User: What is the starting design, and how does it sit on its target? The target is a DUF2007 domain-containing protein from Streptosporangiales.

Target: MDAIMMLGWLLEHDVNALIRVDAERGGIRPWTFHASGGPQDDRWTVRADAYSAEECLQQVRKALRAHGLDLPEQGS

Starting nanobody, numbered sequentially: QVQLQESGGGLVQAGGSLRLSCAASGSSISRAPVGWYRQAPGKQREFVAISGDGFTSYAGSVKGRFTISRDNAKNTVYLQMNSLEPEDTAVYYCNVDTPRGEYWGQGTQVTVSA

This is the structural model for those sequences.
Amino acid sequence: MDAIMMLGWLLEHDVNALIRVDAERGGIRPWTFHASGGPQDDRWTVRADAYSAEECLQQVRKALRAHGLDLPEQGS
Amino acid sequence: QVQLQESGGGLVQAGGSLRLSCAASGSSISRAPVGWYRQAPGKQREFVAISGDGFTSYAGSVKGRFTISRDNAKNTVYLQMNSLEPEDTAVYYCNVDTPRGEYWGQGTQVTVSA
Repeated sequence: MDAIMMLGWLLEHDVNALIRVDAERGGIRPWTFHASGGPQDDRWTVRADAYSAEECLQQVRKALRAHGLDLPEQGS
Repeated sequence: QVQLQESGGGLVQAGGSLRLSCAASGSSISRAPVGWYRQAPGKQREFVAISGDGFTSYAGSVKGRFTISRDNAKNTVYLQMNSLEPEDTAVYYCNVDTPRGEYWGQGTQVTVSA
């Protein structure tokens, strides 16, 4: 699953999300993911920071499982 | 094997603060996801917060009031609880998810009075 497909999937599940890369944090986890979801008046939040896009997606998968969201596997 | 010991619970008035500790022994938890969960009488255990390697997440009911943190030198995870409400009253458990298995502490009671 690439990042664009992931953001689309999250949108379908009523999750606000962004992925950002910060070139000034090169070598110190420049990939950042933010999300919020759940009840509109009581939204949970997720933050992940990673060294690569691939690591970021794996951290995101783990974080979202705490909220009952299982991202589809790459290529399935 | 990992053994987890929670501490820091107690009785506090609404609006007050507490800091819970989850101290691990047997193995390092510095890279493992460690979470806090709570269970009030007559209710199902619910997610509160989790800290993993590079990520954090909070339940909506505690965001902005609770902060999870780690001290890897002490092999300990903390939950700072501010602006406590009577609805936060519960037994709080920590949990670690390692390649060898999932481990739970025995819990610490938090009671918030009006």

Advisor: Its CDR2 loop runs along a target strand, with binder Gly54, Thr56 and Tyr58 making backbone hydrogen bonds to target Asp49, Arg47 and Thr45. Binder Phe55 and framework Phe47 rest against a neighboring target helix. All structures and outcomes here are computed, not measured.

User: Binder Phe55 packs against target Ala48, Gln59, Lys62 and Ala63, while Thr56 pairs with target Arg47. Is F55E+T56W predicted to strengthen or weaken the complex?

Advisor: It weakens the predicted complex, and no reliable pose emerges. Glutamate probably suits the space between strand and helix less than a nonpolar ring does, but the bulky tryptophan could also be responsible.

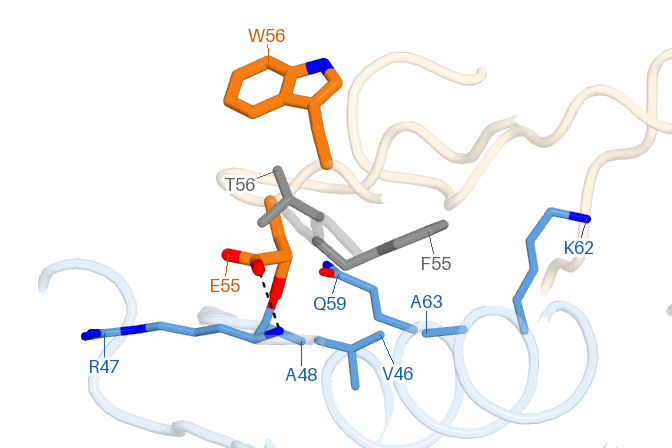
F55E+T56W near target Val46, Arg47, Ala48, Gln59, Lys62 and Ala63, with old side chains gray, new ones orange and target residues blue. Here and below, any dashes link polar atoms that lie close in one sampled model; some don't hold up in repeat predictions, and the text doesn't count them.

User: Binder Thr56 holds target Arg47 through its backbone. In the model, does T56I alone tighten or loosen the complex?

Advisor: It tightens the modelled complex and becomes the baseline. Ile56 keeps the same backbone bond, so the contacts don't explain the gain. Isoleucine's preference for strands may help.

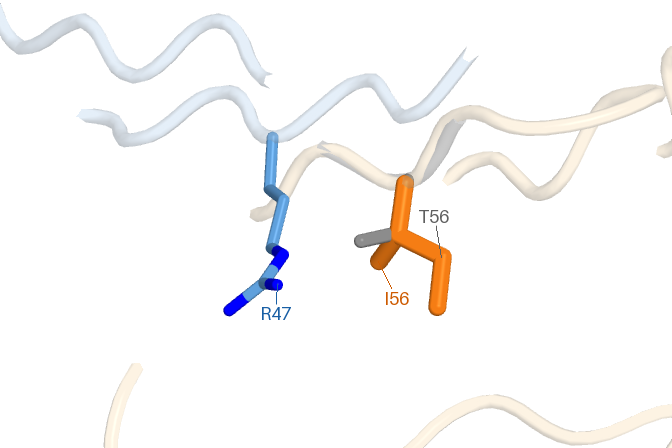
T56I beside target Arg47.

User: Binder Asp53 forms a salt bridge with target Arg29 and a backbone hydrogen bond to Gln59, near the like-charged Glu55. Binder Ser57 hydrogen-bonds to target Thr45 and His67 and touches Val46. Does predicted binding survive D53I+S57Q intact?

Advisor: No, it weakens sharply, leaving no dependable pose. Isoleucine cannot form the salt bridge, and glutamine may be too long for serine's space. Either could matter.

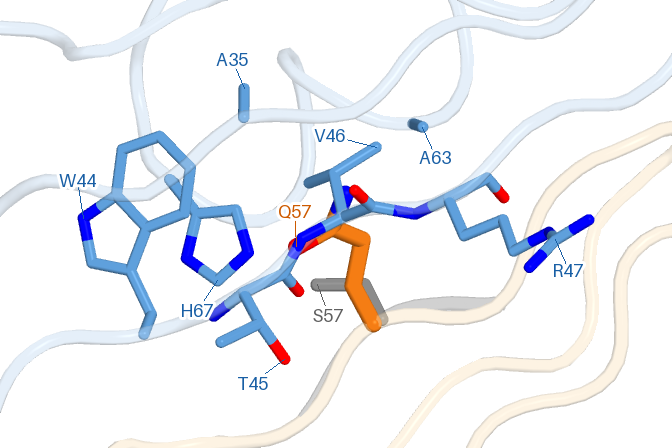
D53I+S57Q overlaid on the earlier pose, showing Gln57 near target Thr45, Val46 and His67.

User: Does S57D, changing only that serine beside target Thr45, Val46 and His67, weaken or strengthen the predicted association?

Advisor: It weakens it greatly, and the model cannot place the binder with confidence. The site is probably too cramped for aspartate, whose charge would also be costly to bury.

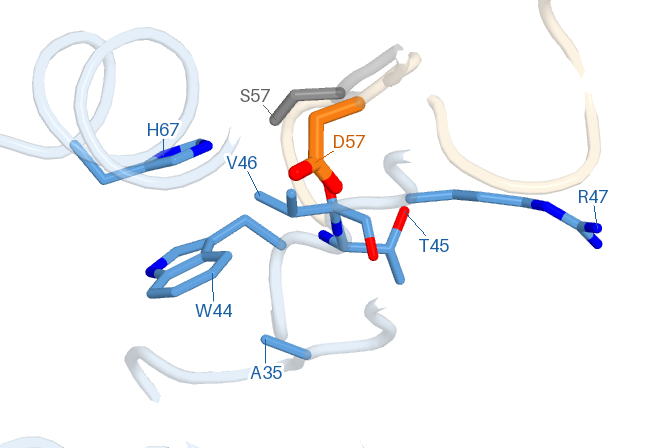
S57D overlaid on the earlier pose, near target Thr45, Val46 and His67.

User: Binder Tyr58 pairs its backbone with target Thr45. Is Y58L expected to undermine what the baseline does well?

Advisor: Yes, predicted binding falls and the pose becomes uncertain. Leucine could make the same backbone bond, so the contacts offer no explanation. Tyrosine may help support the strand.

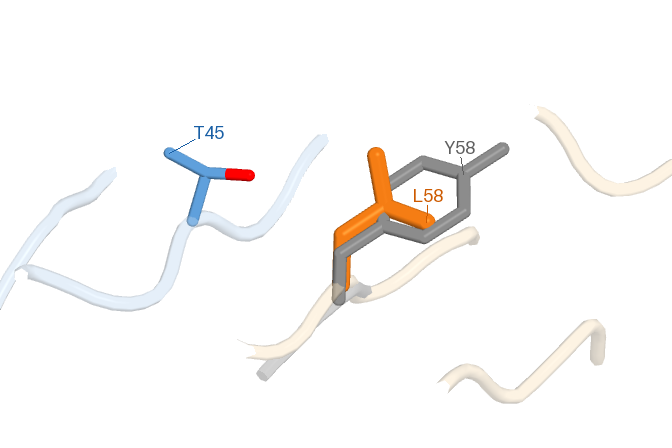
Y58L beside target Thr45.

User: Binder Gly54 pairs with target Asp49, while Pro99 in CDR3 has no lasting target contact. Does G54L+P99G strengthen or weaken the modelled complex?

Advisor: It strengthens the modelled complex, and both substitutions join the baseline. Leu54 keeps the backbone pairing, packs against target Arg29, Ala50, Glu55 and Gln59, and adds a backbone hydrogen bond to Gln59. Binder Gly60 now bonds to target Asp42 and Arg43, and binder Ile50 replaces Phe47 against target Ala66. Binder Asp53 loses its salt bridge and hydrogen bond.

Leucine plausibly fills space that glycine leaves empty. Gly99 stays off the target, but its contribution cannot be separated out.

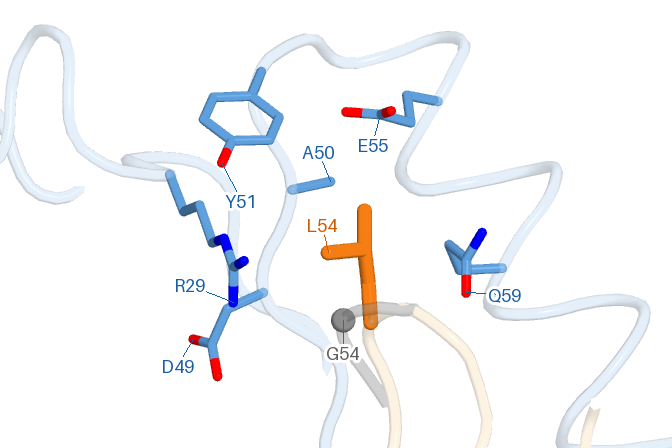
G54L among target Arg29, Asp49, Ala50, Glu55 and Gln59.

User: Binder Leu54 now lies against target Arg29, Ala50, Glu55 and Gln59, and Ile56 pairs with target Arg47. Does L54M+I56V tighten or loosen the computed complex?

Advisor: Neither; the prediction is about the same, so the baseline stays. The backbone bonds persist, and Met54 packs much like leucine, touching target Tyr51 instead of Arg29. Similar nonpolar side chains appear to serve equally well.

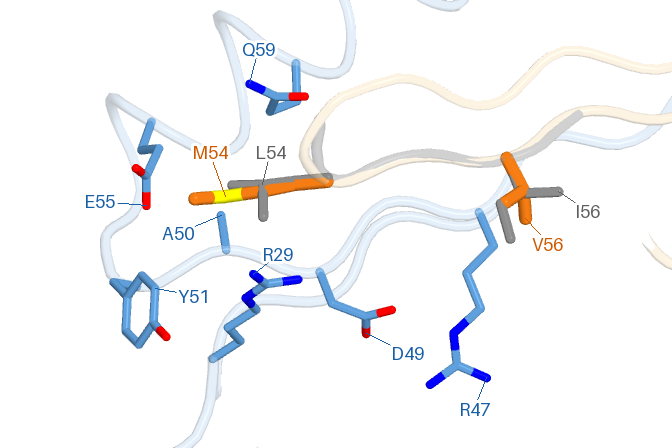
L54M+I56V near target Arg47, Asp49, Ala50, Tyr51, Glu55 and Gln59.

User: Does predicted binding come through L54T+Y58F intact? It replaces that packed leucine and the tyrosine paired with target Thr45.

Advisor: No, it drops steeply, with no trustworthy pose. Threonine is shorter, more polar and branched near the backbone, so it may fit leucine's site poorly. The lost tyrosine hydroxyl could also contribute.

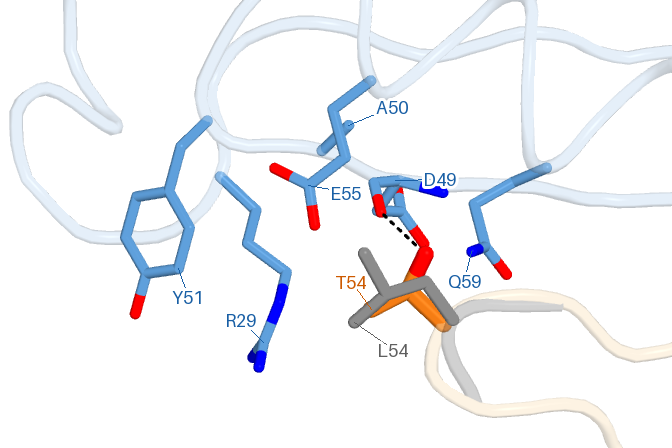
L54T+Y58F, showing position 54 near target Arg29, Ala50, Glu55 and Gln59.

User: Binder Ser57 contacts target Thr45, Val46 and His67, and Tyr58 also bonds to Thr45. Does S57Y+Y58T weaken or strengthen the modelled association?

Advisor: The modelled association is much weaker, and no pose is convincing. A ring at 57 probably crowds the target, though losing the ring at 58 may hurt too.

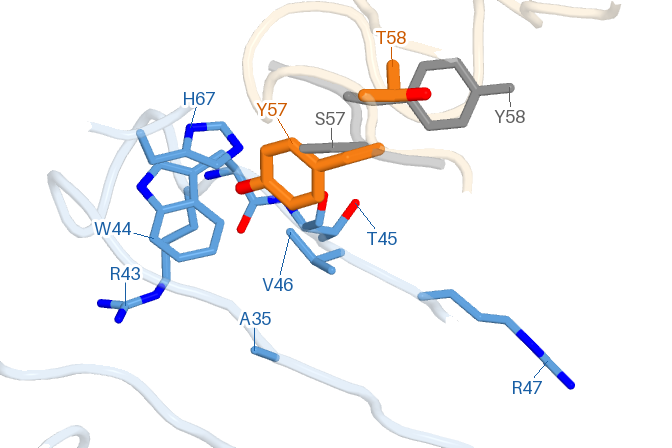
S57Y+Y58T overlaid on the earlier pose, near target Trp44, Thr45, Val46 and His67.

User: Binder Asp53 now only grazes target Gln59, while Ser57 keeps its bonds to target Thr45 and His67. Does D53H+S57I undermine the baseline in the predictions?

Advisor: Yes, severely, and the predicted placement becomes unreliable. Histidine's role is unresolved, but isoleucine fits the pattern of larger residues faring badly at 57, whatever their polarity.

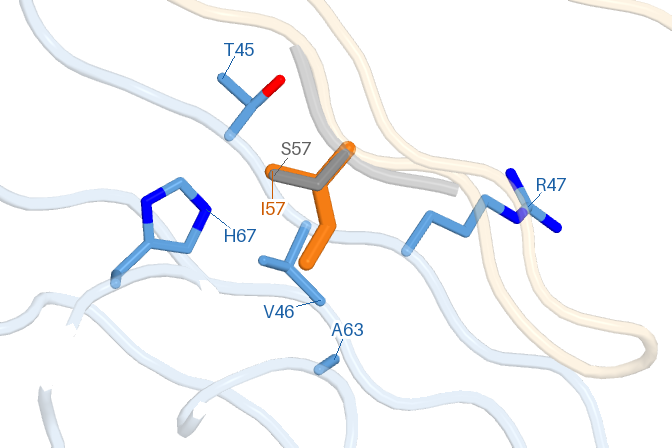
D53H+S57I overlaid on the earlier pose, showing Ile57 near target Thr45, Val46 and His67.

User: S57G+A59L changes that same serine and binder Ala59, which brushes target Asp42, Arg43 and Trp44. Is it predicted to strengthen or weaken the complex?

Advisor: It strengthens the predicted complex greatly and becomes the baseline. Gly57 gives up serine's hydrogen bonds and only skims target Thr45 and Val46, while Leu59 packs against target Asp42. Binder Pro33, Phe47 and Phe55 gain contacts with target Lys62, Trp44 and Val46, respectively. Binder Ile50 leaves target Ala66, and binder Lys63 stops packing against target Thr45.

Removing the side chain at 57 may let the surfaces settle together while leucine adds contact, but neither substitution can take sole credit.

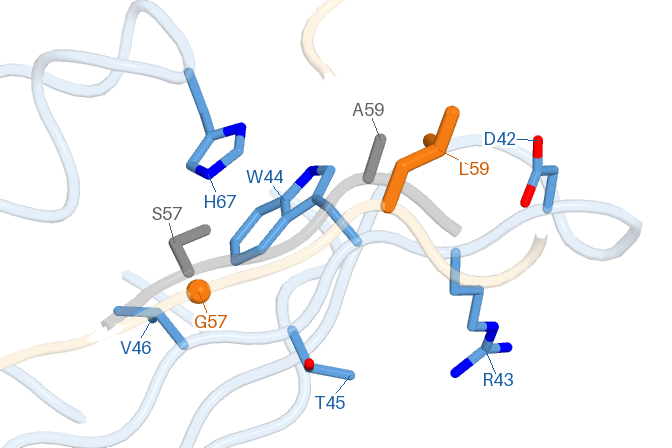
S57G+A59L near target Asp42, Trp44, Thr45, Val46 and His67.

User: Binder Leu54 packs against target Ala50, Glu55 and Gln59, and Ile56 pairs with target Arg47. In the model, does L54N+I56K tighten or loosen the complex?

Advisor: It loosens the modelled complex drastically, with no settled pose. Asparagine likely packs less well than leucine, and lysine may be repelled by target Arg47. The two effects cannot be told apart.

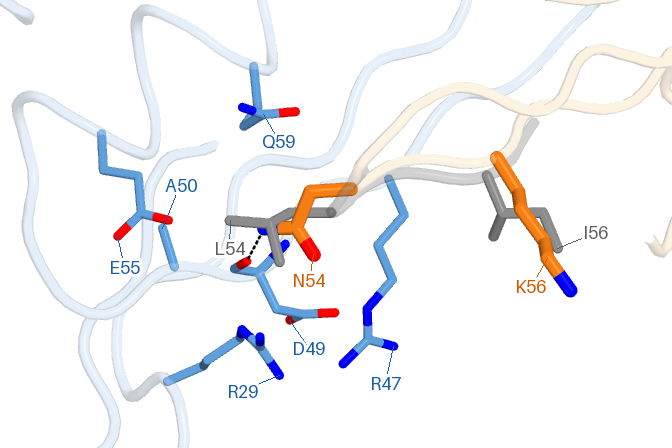
L54N+I56K near target Arg47, Asp49, Ala50, Glu55 and Gln59.

User: Binder Gly57 makes only slight contact with target Thr45 and Val46. Does predicted binding survive G57L intact?

Advisor: No, it weakens greatly, and the pose is no longer dependable. This single substitution supports the idea that 57 has very little room. A residue with few contacts need not have space around it.

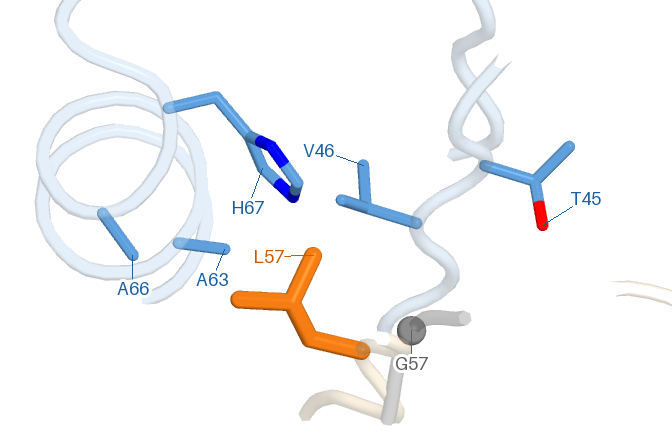
G57L near target Thr45, Val46, Ala63, Ala66 and His67.

User: Binder Arg100 in CDR3 has no consistent target contact. Does R100K weaken or strengthen the computed association?

Advisor: It does neither in the prediction, and the baseline stays. Lys100 keeps the positive charge and also stays clear of the target, which probably explains the indifference.

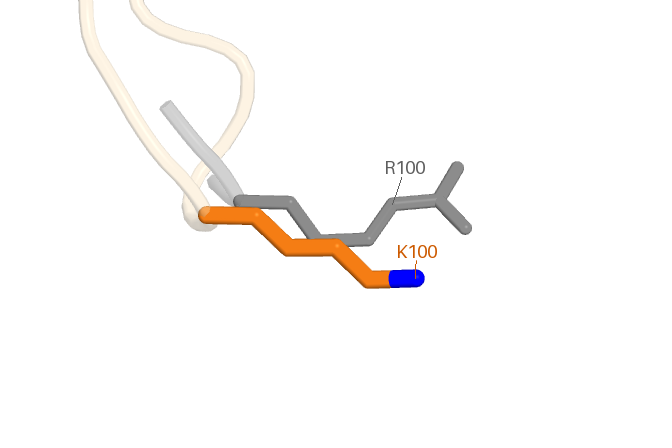
R100K, with no target residue close enough to draw.

User: Binder Leu54 rests on target Ala50, Glu55 and Gln59, and Leu59 on target Asp42. Is L54D+L59A expected to undermine the baseline?

Advisor: Yes, predicted binding falls sharply, without a credible pose. Aspartate would bring negative charge near target Asp49 and Glu55, while alanine shortens the side chain that reaches Asp42. Both may contribute.

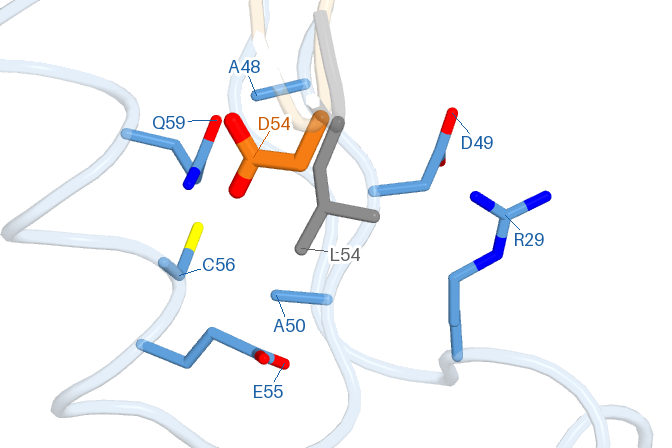
L54D+L59A overlaid on the earlier pose, showing Asp54 near target Asp49, Ala50, Glu55 and Gln59.

User: Does L54Y alone, replacing the leucine against target Ala50, Glu55 and Gln59, strengthen or weaken the predicted complex?

Advisor: It weakens it greatly in the model. Tyr54 keeps the Asp49 pairing and spreads across target Arg29, Asp49, Ala50, Tyr51, Glu55 and Gln59, but loses the backbone hydrogen bond to Gln59. The rigid ring may displace the loop, so wider contact need not mean better fit.

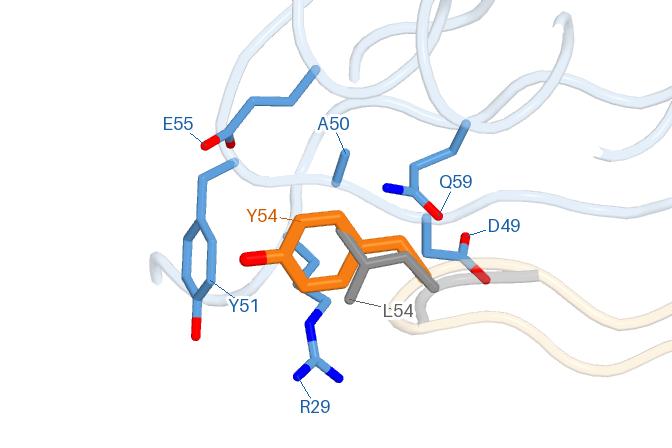
L54Y among target Arg29, Asp49, Ala50, Tyr51, Glu55 and Gln59.

User: Binder Asp53 grazes target Gln59, and Arg100 sits off the interface. Does D53E+R100K tighten or loosen the modelled complex?

Advisor: Neither; the modelled complex is essentially unchanged, and the baseline stays. Glu53 also just brushes target Gln59, and Lys100 makes no lasting contact. Both preserve charge at apparently peripheral positions.

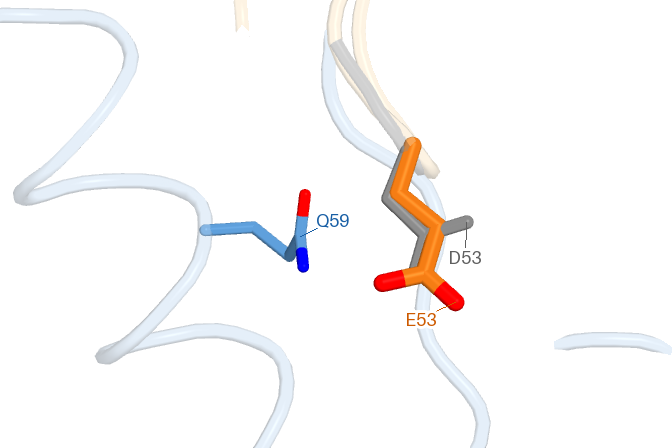
D53E+R100K, showing position 53 beside target Gln59.

User: Which design comes out best overall?

Advisor: The mutant carrying G54L+T56I+S57G+A59L+P99G, which has a confidently modelled interface and is predicted to bind far better than the start.

Final sequence: QVQLQESGGGLVQAGGSLRLSCAASGSSISRAPVGWYRQAPGKQREFVAISGDLFIGYLGSVKGRFTISRDNAKNTVYLQMNSLEPEDTAVYYCNVDTGRGEYWGQGTQVTVSA

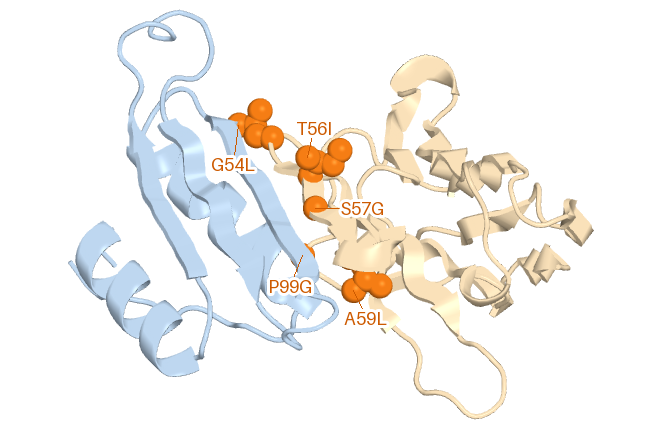
The whole final complex, with the target pale blue, the binder pale orange and side chains that differ from the start as orange spheres.

User: What does this target want from a binder?

Advisor: The predictions favor a CDR2 strand whose positions 54, 56 and 58 pair with the backbone of target Asp49, Arg47 and Thr45. They favor a flexible nonpolar side chain at 54, leucine or methionine, and a branched nonpolar one at 56, isoleucine or valine. Phe55 stays tucked between the target's strand and helix, Tyr58 is worth keeping, and glycine at 57 together with leucine at 59 gives the largest predicted gain.

Around this core, binder Pro33 and Phe47 add packing, Gly60, Ser61 and Lys63 hydrogen-bond along target Asp42 to Thr45, and Asp97 forms a salt bridge with target Arg65. Positions 53 and 100 accept swaps that keep their charge.

The predictions argue most clearly against anything larger than serine at 57, tyrosine at 54 and leucine at 58. Short polar residues at 54, glutamate at 55, and tryptophan or lysine at 56 also look unfavorable, though that evidence comes only from double mutants.